The target was 4a-hydroxytetrahydrobiopterin dehydratase from a Flavobacteriaceae bacterium. Its site spanned two helical stretches, the end of a strand and nearby loops, mixing charged and hydrophobic side chains.

Target sequence: MTLYTSNTYAIALEEAAEHWHWLNGALNAEFLFLDFKEAFAFMQQVANLAENHQHHPDWQNIYNKVQIRLHTHDQKAVTDLDIELAKSISALYEKLISAKI

The binder was a nanobody, numbered here sequentially along its chain rather than by an antibody scheme.

Starting sequence: QVQLQESGGGLVQAGGSLRLSCAASGTDFSINAVGWYRQAPGKERELVAGITPLGRKVYADSVKGRFTISRDNAKNTVYLQMNSLKPEDTAVYYCAVLEISIGPHGGMKFYWGQGTQVTVSS

In silico complex, binder last:
């Protein structure tokens, strides 16, 4: 299990690094949607990803906005679990946005 | 204040090529989804190609393999390379950006350019 820092997380995220930033020892992202229903549908799909990864986010939803924070609690760090889930979430968002075009 | 300006349209023989450009101000193509649409006389406007902030590209089936969308974030510009043009590609081509606003009245908003005419003769 690799531990990441504020200097190493972005390289590991590859193109997903455009969505995520380092704040207080965690990966943070904000995703915007057409309306509340689309934001909630996204969260349902992220829940499926989290179950498949066996790793779960700290998150909240405000209208058409979903804010997600990822870290590995028992390691008090960002790990491969956070990186892999972040990449999956970013890929999901990109697919949804591409369908709205 | 979003402004999109298309260029590169014109008259071309079937089998030829054109490259369309769309330069933007008042919006950031690196963080928004951008697309090329076209509208032929008597038809509805249709998506031709789109590109997402992370570079995912989508194409209409009728243009796959012939058209390529690309983006230059430093110039805030998106391109459509159109090869092997056919008379049925004749249309006004529009650049569009999809921006999403925050809040209880938030939503999706498209901003459109003025369009550039592409005419493909046989």
């Amino acid at each position: 299990m690799t531990l990441y820092t504020s200097n190493t997380y972005a390289i590991a995220l590859e193109e997903a690094a455009e969505h995520w930033h380092w704040l207080n020892g965690a990966l943070n992202a904000e995703f915007l949607f057409l309306d509340f229903k689309e934001a909630f549908a996204f969260m349902q799909q992220v829940a499926n990803l989290a179950e498949n990864h066996q790793h779960h986010p700290d998150w909240q939803n405000i209208y058409n906005k979903v804010q997600i924070r990822l870290h590995t609690h028992d390691q008090k760090a960002v790990t491969d679990l956070d990186i892999e889930l972040a990449k999956s979430i970013s890929a999901l968002y990109e697919k949804l946005i591409s369908a709205k075009i | 204040q979003v402004q999109l300006q298309e260029s590169g349209g014109g008259l071309v023989q079937a089998g030829g090529s054109l490259r369309l450009s769309c330069a933007a101000s008042g919006t950031d193509f690196s963080i928004n989804a951008v697309g090329w649409y076209r509208q032929a006389p008597g038809k509805e406007r249709e998506l031709v190609a789109g590109i997402t902030p992370l570079g995912r590209k989508v194409y209409a089936d009728s243009v796959k393999g012939r058209f390529t969308i690309s983006r230059d974030n430093a110039k805030n510009t998106v391109y459509l390379q159109m090869n092997s043009l056919k008379p049925e590609d004749t249309a006004v081509y529009y650049c569009a950006v999809l921006e999403i606003s925050i809040g209880p009245h938030g939503g999706m908003k498209f901003y459109w350019g003025q369009g550039t005419q592409v005419t493909v003769s046989s």

Every structure and every effect on binding described here was computed, not measured. Each variant was built on and compared with the best design so far, called the parent. The first parent had no reliable predicted placement on the target.

Lysine in place of Pro53, in the binder's CDR2, presumably made the variant inferior to the parent at binding the target. Neither design was placed with confidence, so no contact could explain the difference.

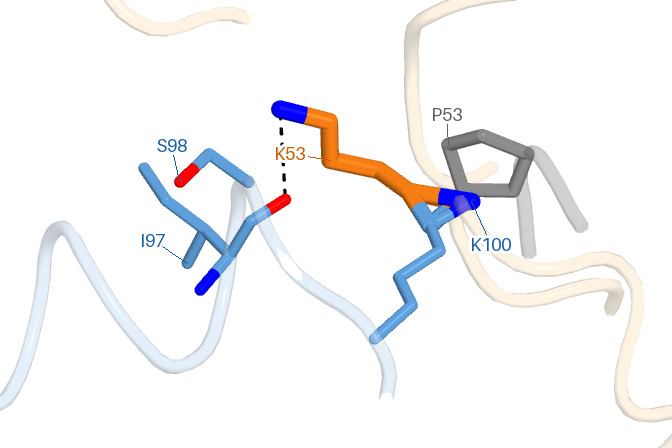
Lysine in place of Pro53 near target Ile97, Ser98 and Lys100, with the parent laid onto the variant's pose, the old side chain gray, the new one orange and target residues blue. Only one of the repeated predictions is pictured each time, with dashes for its possible hydrogen bonds; some don't hold up in repeat predictions, and the text doesn't count them.

According to the structural model, tyrosine in place of the neighboring Leu54 decreased binding. The complex remained uncertain, leaving the aromatic ring's role unknown.

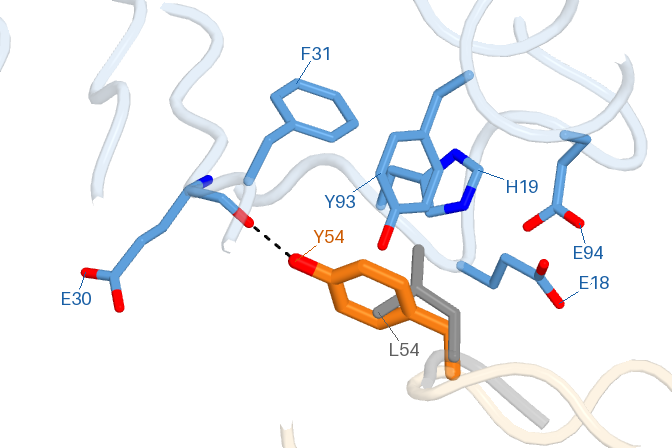
Tyrosine in place of Leu54 near target Glu18, His19 and Glu94, with the parent laid onto the variant's pose.

With threonine in place of Pro53 and serine in place of Gly107 in CDR3, the binder was expected to bind worse. There were no dependable contacts by which to separate the swaps.

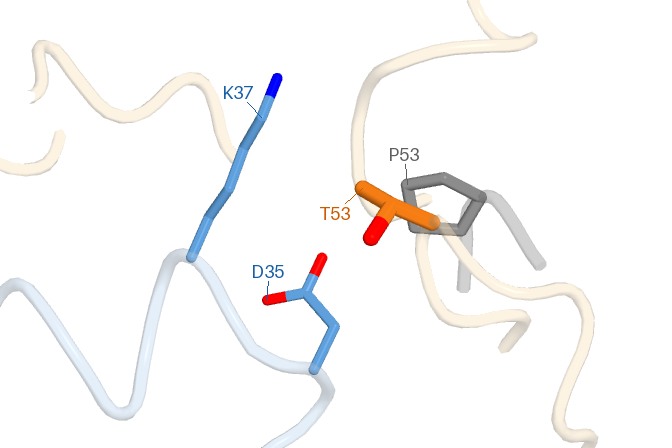
Threonine in place of Pro53 near target Asp35 and Lys37, with the parent laid onto the variant's pose.

Tryptophan in place of Pro104, in CDR3, reduced predicted affinity. It offered a large hydrophobic surface, but the binder still found no convincing placement.

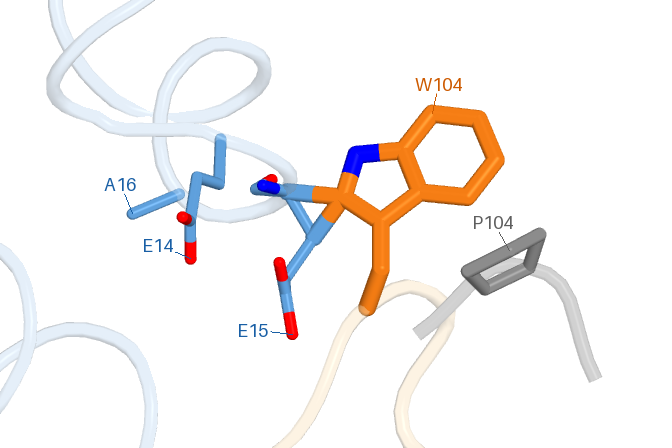
Tryptophan in place of Pro104 near target Glu14, Glu15 and Ala16, with the parent laid onto the variant's pose.

Threonine in place of Pro53, this time alone, presumably gave a poorer binder than the parent. The pose was again unresolved, and the starting design remained the parent.

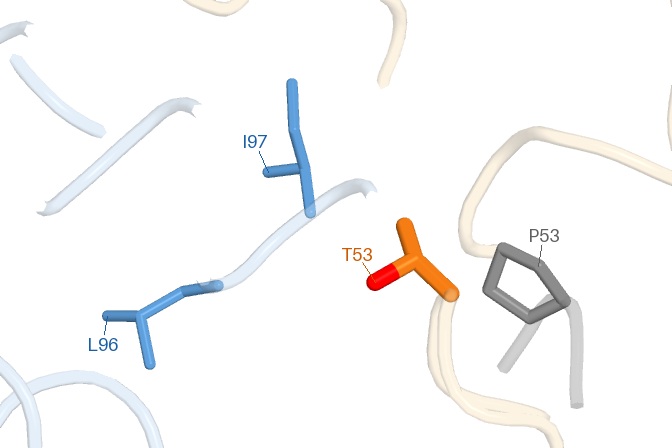
Threonine in place of Pro53 near target Leu96 and Ile97, with the parent laid onto the variant's pose.

In the model, arginine in place of Phe110, in CDR3, increased binding. A credible pose emerged, with the arginine hydrogen-bonded to the backbone of target Lys100. Phenylalanine's side chain cannot donate such a bond, so the arginine may have helped anchor the binder near the target's C-terminus. This variant became the parent.

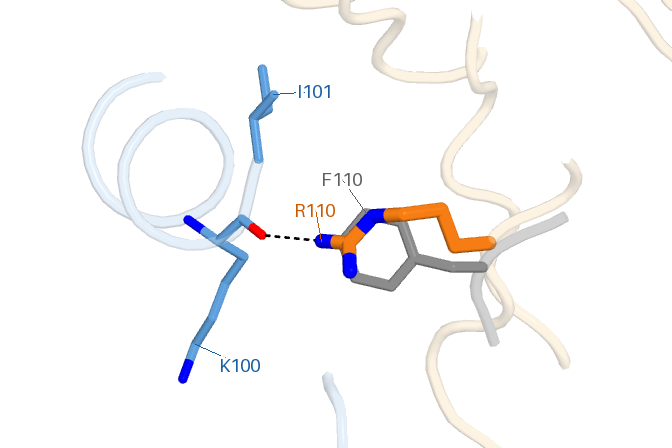
Arginine in place of Phe110, with target Lys100 and Ile101.

Given alanine in place of Arg56, in CDR2, the binder was predicted to bind far worse. The arginine had rested against target Glu94, Lys95 and Ser98 and hydrogen-bonded to that serine. With alanine the pose became unreliable, perhaps because a methyl group covered too little of the helix.

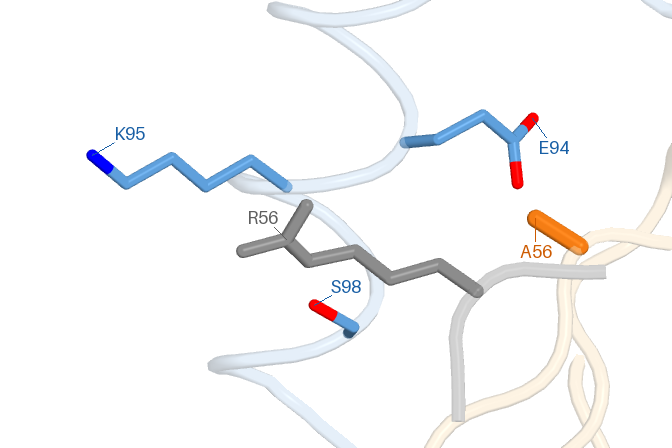
Alanine in place of Arg56, with target Glu94, Lys95 and Ser98.

Lysine in place of Pro53, now alongside Arg110, enhanced predicted affinity. Proline had only grazed target Glu18 and Glu94, whereas lysine lay against Glu18 and His19 and hydrogen-bonded to the Glu18 backbone. The swap was kept. Its earlier setback suggests that this long, positive side chain helped only once the binder was seated by the acidic patch.

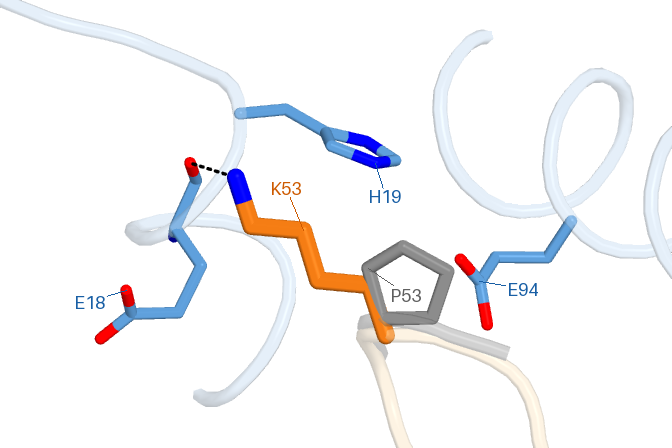
Lysine in place of Pro53, with target Glu18, His19 and Glu94.

Tryptophan in place of Leu54 presumably left the binder far inferior to the parent. Leucine had nestled among target Glu15, Glu18, His19 and Glu94, its backbone hydrogen-bonded to Glu94. The variant had no trustworthy pose, possibly because the indole ring was too large for that space.

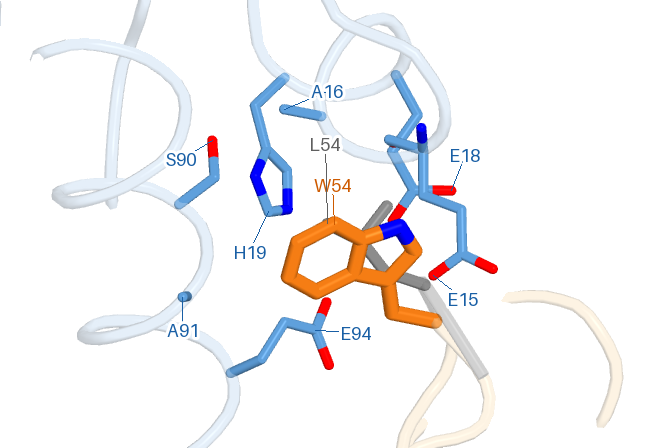
Tryptophan in place of Leu54, with target Glu15, Glu18, His19 and Glu94.

The model indicated that tyrosine in place of both Thr52 in CDR2 and Leu98 in CDR3 sharply decreased binding. The threonine had hydrogen-bonded to target Glu94 and touched Ser98, while the leucine had leaned on target Lys100. The placement became uncertain, and either ring could have crowded the interface.

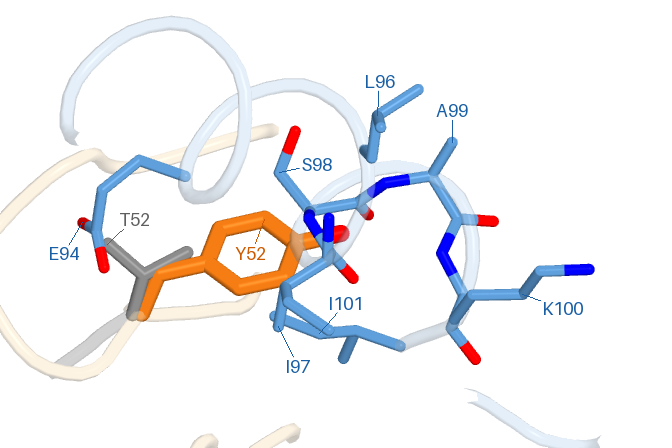
Tyrosine in place of Thr52 near target Glu94, Ile97 and Ser98, with the variant laid onto the parent's pose.

With leucine in place of Arg56 and glutamate in place of Met108 in CDR3, the binder was expected to bind better. Leucine covered target Glu94 and Ser98, giving up arginine's hydrogen bond and its contact with Lys95. Methionine had touched target Phe33 and Leu34; glutamate touched Leu34 and formed a salt bridge with Lys100, though it sat near the like-charged Glu38. Neither swap could be credited alone, and both were carried forward.

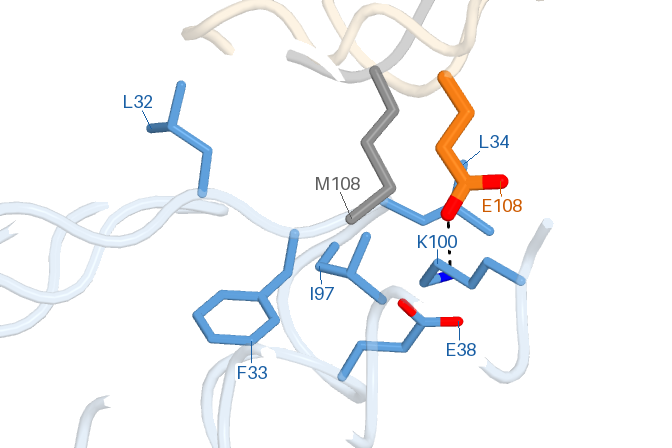
Glutamate in place of Met108, with target Phe33, Leu34, Glu38 and Lys100.

Leucine in place of the new Glu108 was about neutral for predicted affinity. It still touched target Lys100, but the salt bridge and Leu34 contact went, as did binder Thr52's contact with target Ile97. Relief from the repulsion by Glu38 may have offset those losses. The parent kept its glutamate.

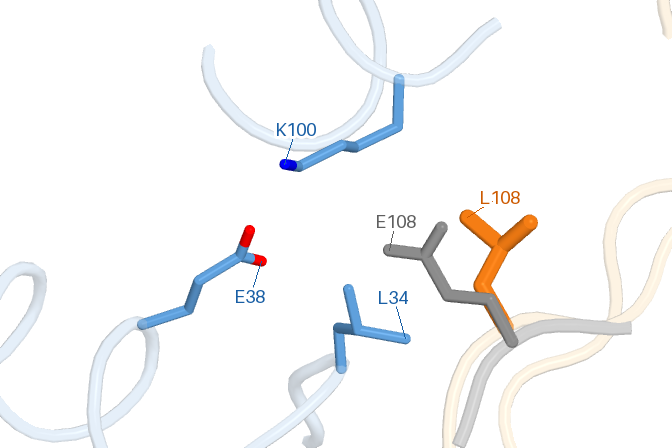
Leucine in place of Glu108, with target Leu34, Glu38 and Lys100.

Tryptophan in place of Glu108 presumably put the binder on par with the parent. The ring spread across target Phe33, Leu34, Ile97 and Lys100, but the salt bridge was gone, binder Ile100 left Phe33, and binder Gly103 lost its backbone hydrogen bond to target Asn64. Broader packing apparently just balanced these costs, and the swap was not retained.

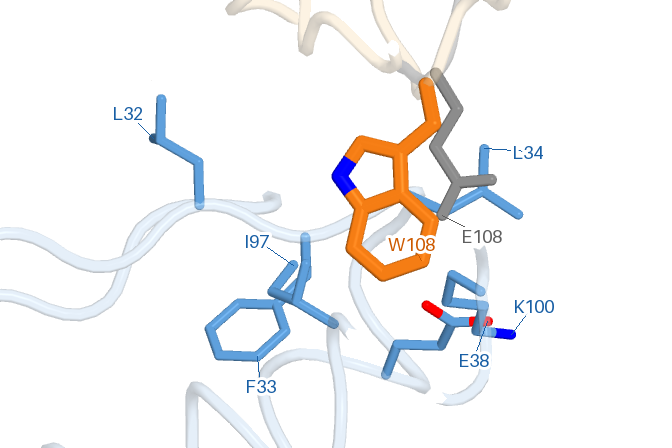
Tryptophan in place of Glu108, with target Phe33, Leu34, Ile97 and Lys100.

By the model's account, isoleucine in place of Thr52 greatly decreased binding. Threonine had fitted against target Glu94, Ile97 and Ser98, hydrogen-bonding to the glutamate. Isoleucine is similarly branched but larger and lacks the hydroxyl, and no firm pose survived. The position seemed to need a small hydrogen-bond donor.

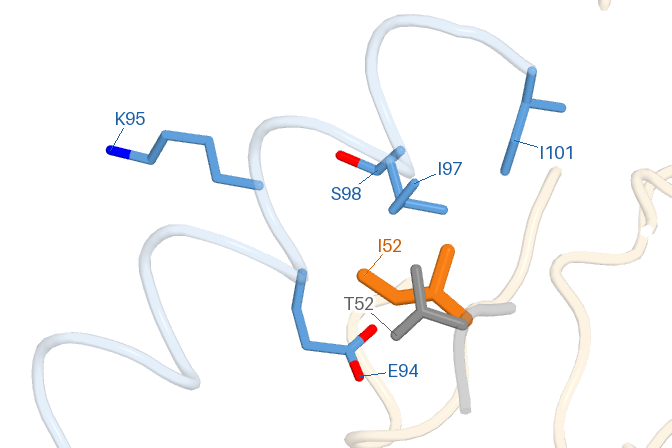
Isoleucine in place of Thr52, with target Glu94, Ile97 and Ser98.

With serine in place of Leu54, the binder was predicted to bind much worse. Leucine's packing among target Glu15, Glu18, His19 and Glu94 gave way to an uncertain pose. Since larger rings had also fared poorly, this space appeared to suit a medium-sized aliphatic side chain.

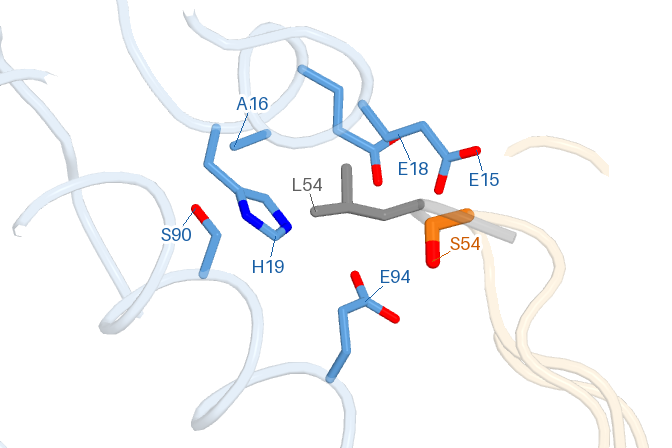
Serine in place of Leu54, with target Glu15, Glu18, His19 and Glu94.

Glycine in place of Ser101, in CDR3, enhanced predicted affinity. Glycine only brushed target Leu32, Phe33 and Asn64, and the backbone hydrogen bonds from binder positions 101 and 103 to Asn64 disappeared. However, binder Ile100 exchanged target Leu32 for Lys100, and binder Gly107 gained a backbone-to-backbone hydrogen bond with target Leu34. Glycine's flexibility probably let the loop settle differently, and this variant became the parent.

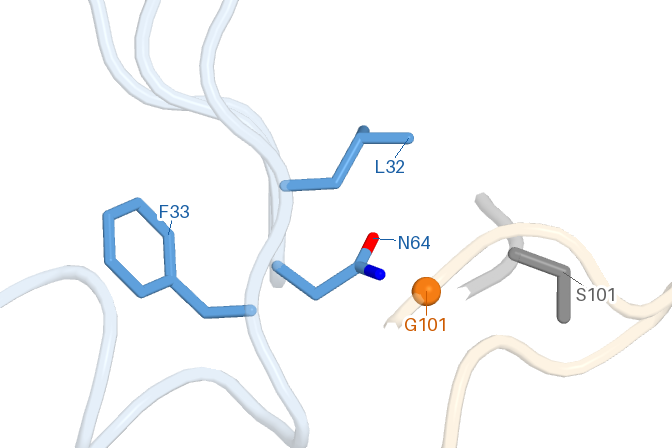
Glycine in place of Ser101, with target Leu32, Phe33 and Asn64.

Tyrosine in place of Gly101 presumably made the binder inferior to the parent. The backbone bond to target Asn64 returned, and binder Ile100 moved from target Lys100 back to Leu32. This echoed the serine arrangement, suggesting that a side chain here steered the loop toward a less favorable shape.

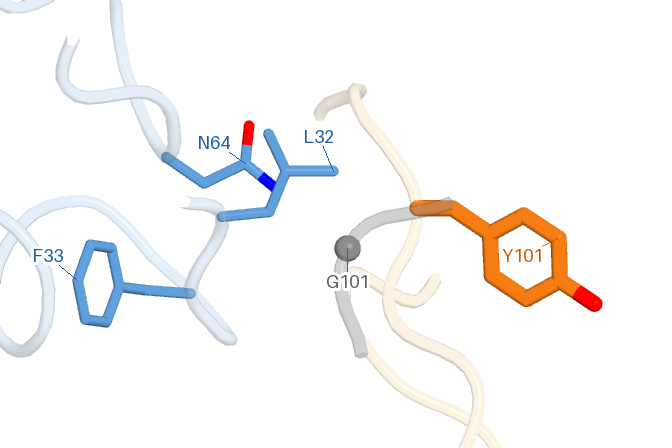
Tyrosine in place of Gly101, with target Leu32, Phe33 and Asn64.

According to the model, alanine in place of Leu54 together with methionine in place of Glu108 decreased binding substantially. Alanine kept the backbone bond to target Glu94 and contact with Glu18, but no longer reached Glu15 or His19. Methionine lost the salt bridge and only skimmed target Leu34 and Lys100. Earlier variants made position 54 the likelier cause, though this pair could not establish it.

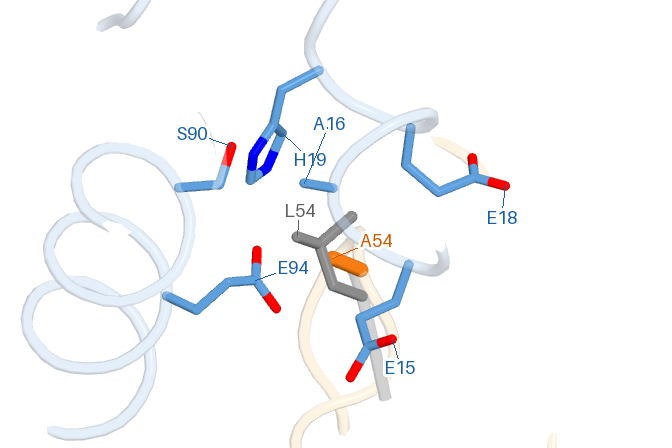
Alanine in place of Leu54, with target Glu15, Glu18, His19 and Glu94.

With proline in place of Ile100, in CDR3, the binder was expected to bind far worse. Isoleucine had contacted target Phe33 and Lys100, while proline met only Leu32. Lost packing and a more constrained backbone could both have contributed.

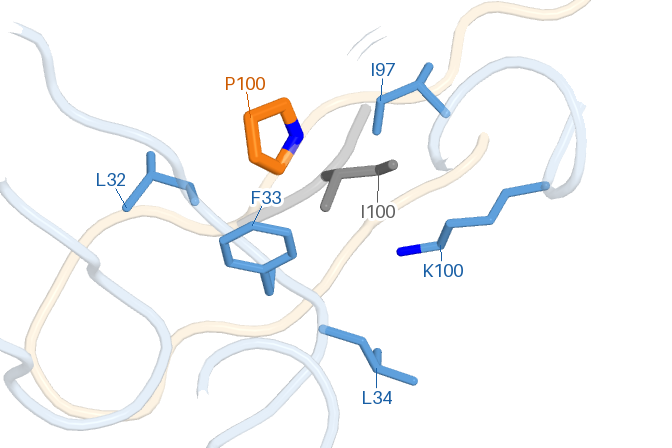
Proline in place of Ile100, with target Leu32, Phe33 and Lys100.

The best design overall was therefore the parent carrying Lys53, Leu56, Gly101, Glu108 and Arg110. It had a confidently modelled interface and was predicted to bind far better than the starting nanobody.

Final sequence: QVQLQESGGGLVQAGGSLRLSCAASGTDFSINAVGWYRQAPGKERELVAGITKLGLKVYADSVKGRFTISRDNAKNTVYLQMNSLKPEDTAVYYCAVLEIGIGPHGGEKRYWGQGTQVTVSS

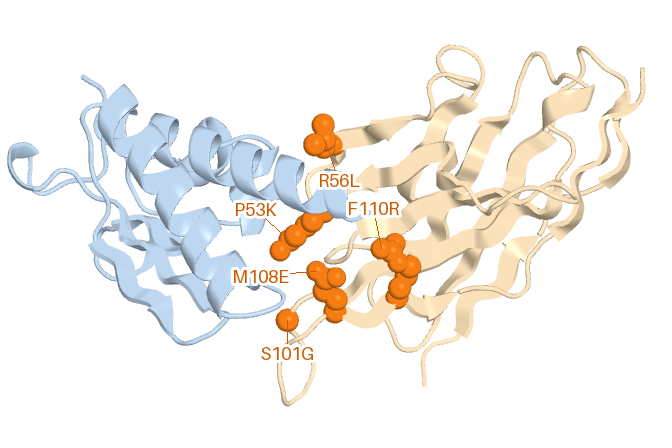
The whole final complex, with the target pale blue, the binder pale orange and side chains that differ from the start as orange spheres.

The predictions favored a close CDR2 fit against the target's helices. That meant a small hydroxyl-bearing residue at binder position 52 for target Glu94, lysine at 53 reaching target Glu18 and His19, and leucine at 54 filling the space beside them. Position 56 seemed to need enough length to cover target Glu94 and Ser98, which either arginine or leucine supplied.

In CDR3, they favored arginine at 110 bonding to the backbone of target Lys100, with aliphatic side chains at 98 and 100 against that lysine and the latter also against target Phe33. Glycine was preferred at 101, apparently allowing binder Gly107 to pair with the backbone of target Leu34. Position 108 accepted glutamate, leucine or tryptophan about equally. Binder Ala33, Tyr37 and Leu47 met target Ile101 but were never varied. On these predictions, the things to avoid were larger residues at 52, aromatic or small ones at 54, alanine at 56, proline at 100 and a side chain at 101.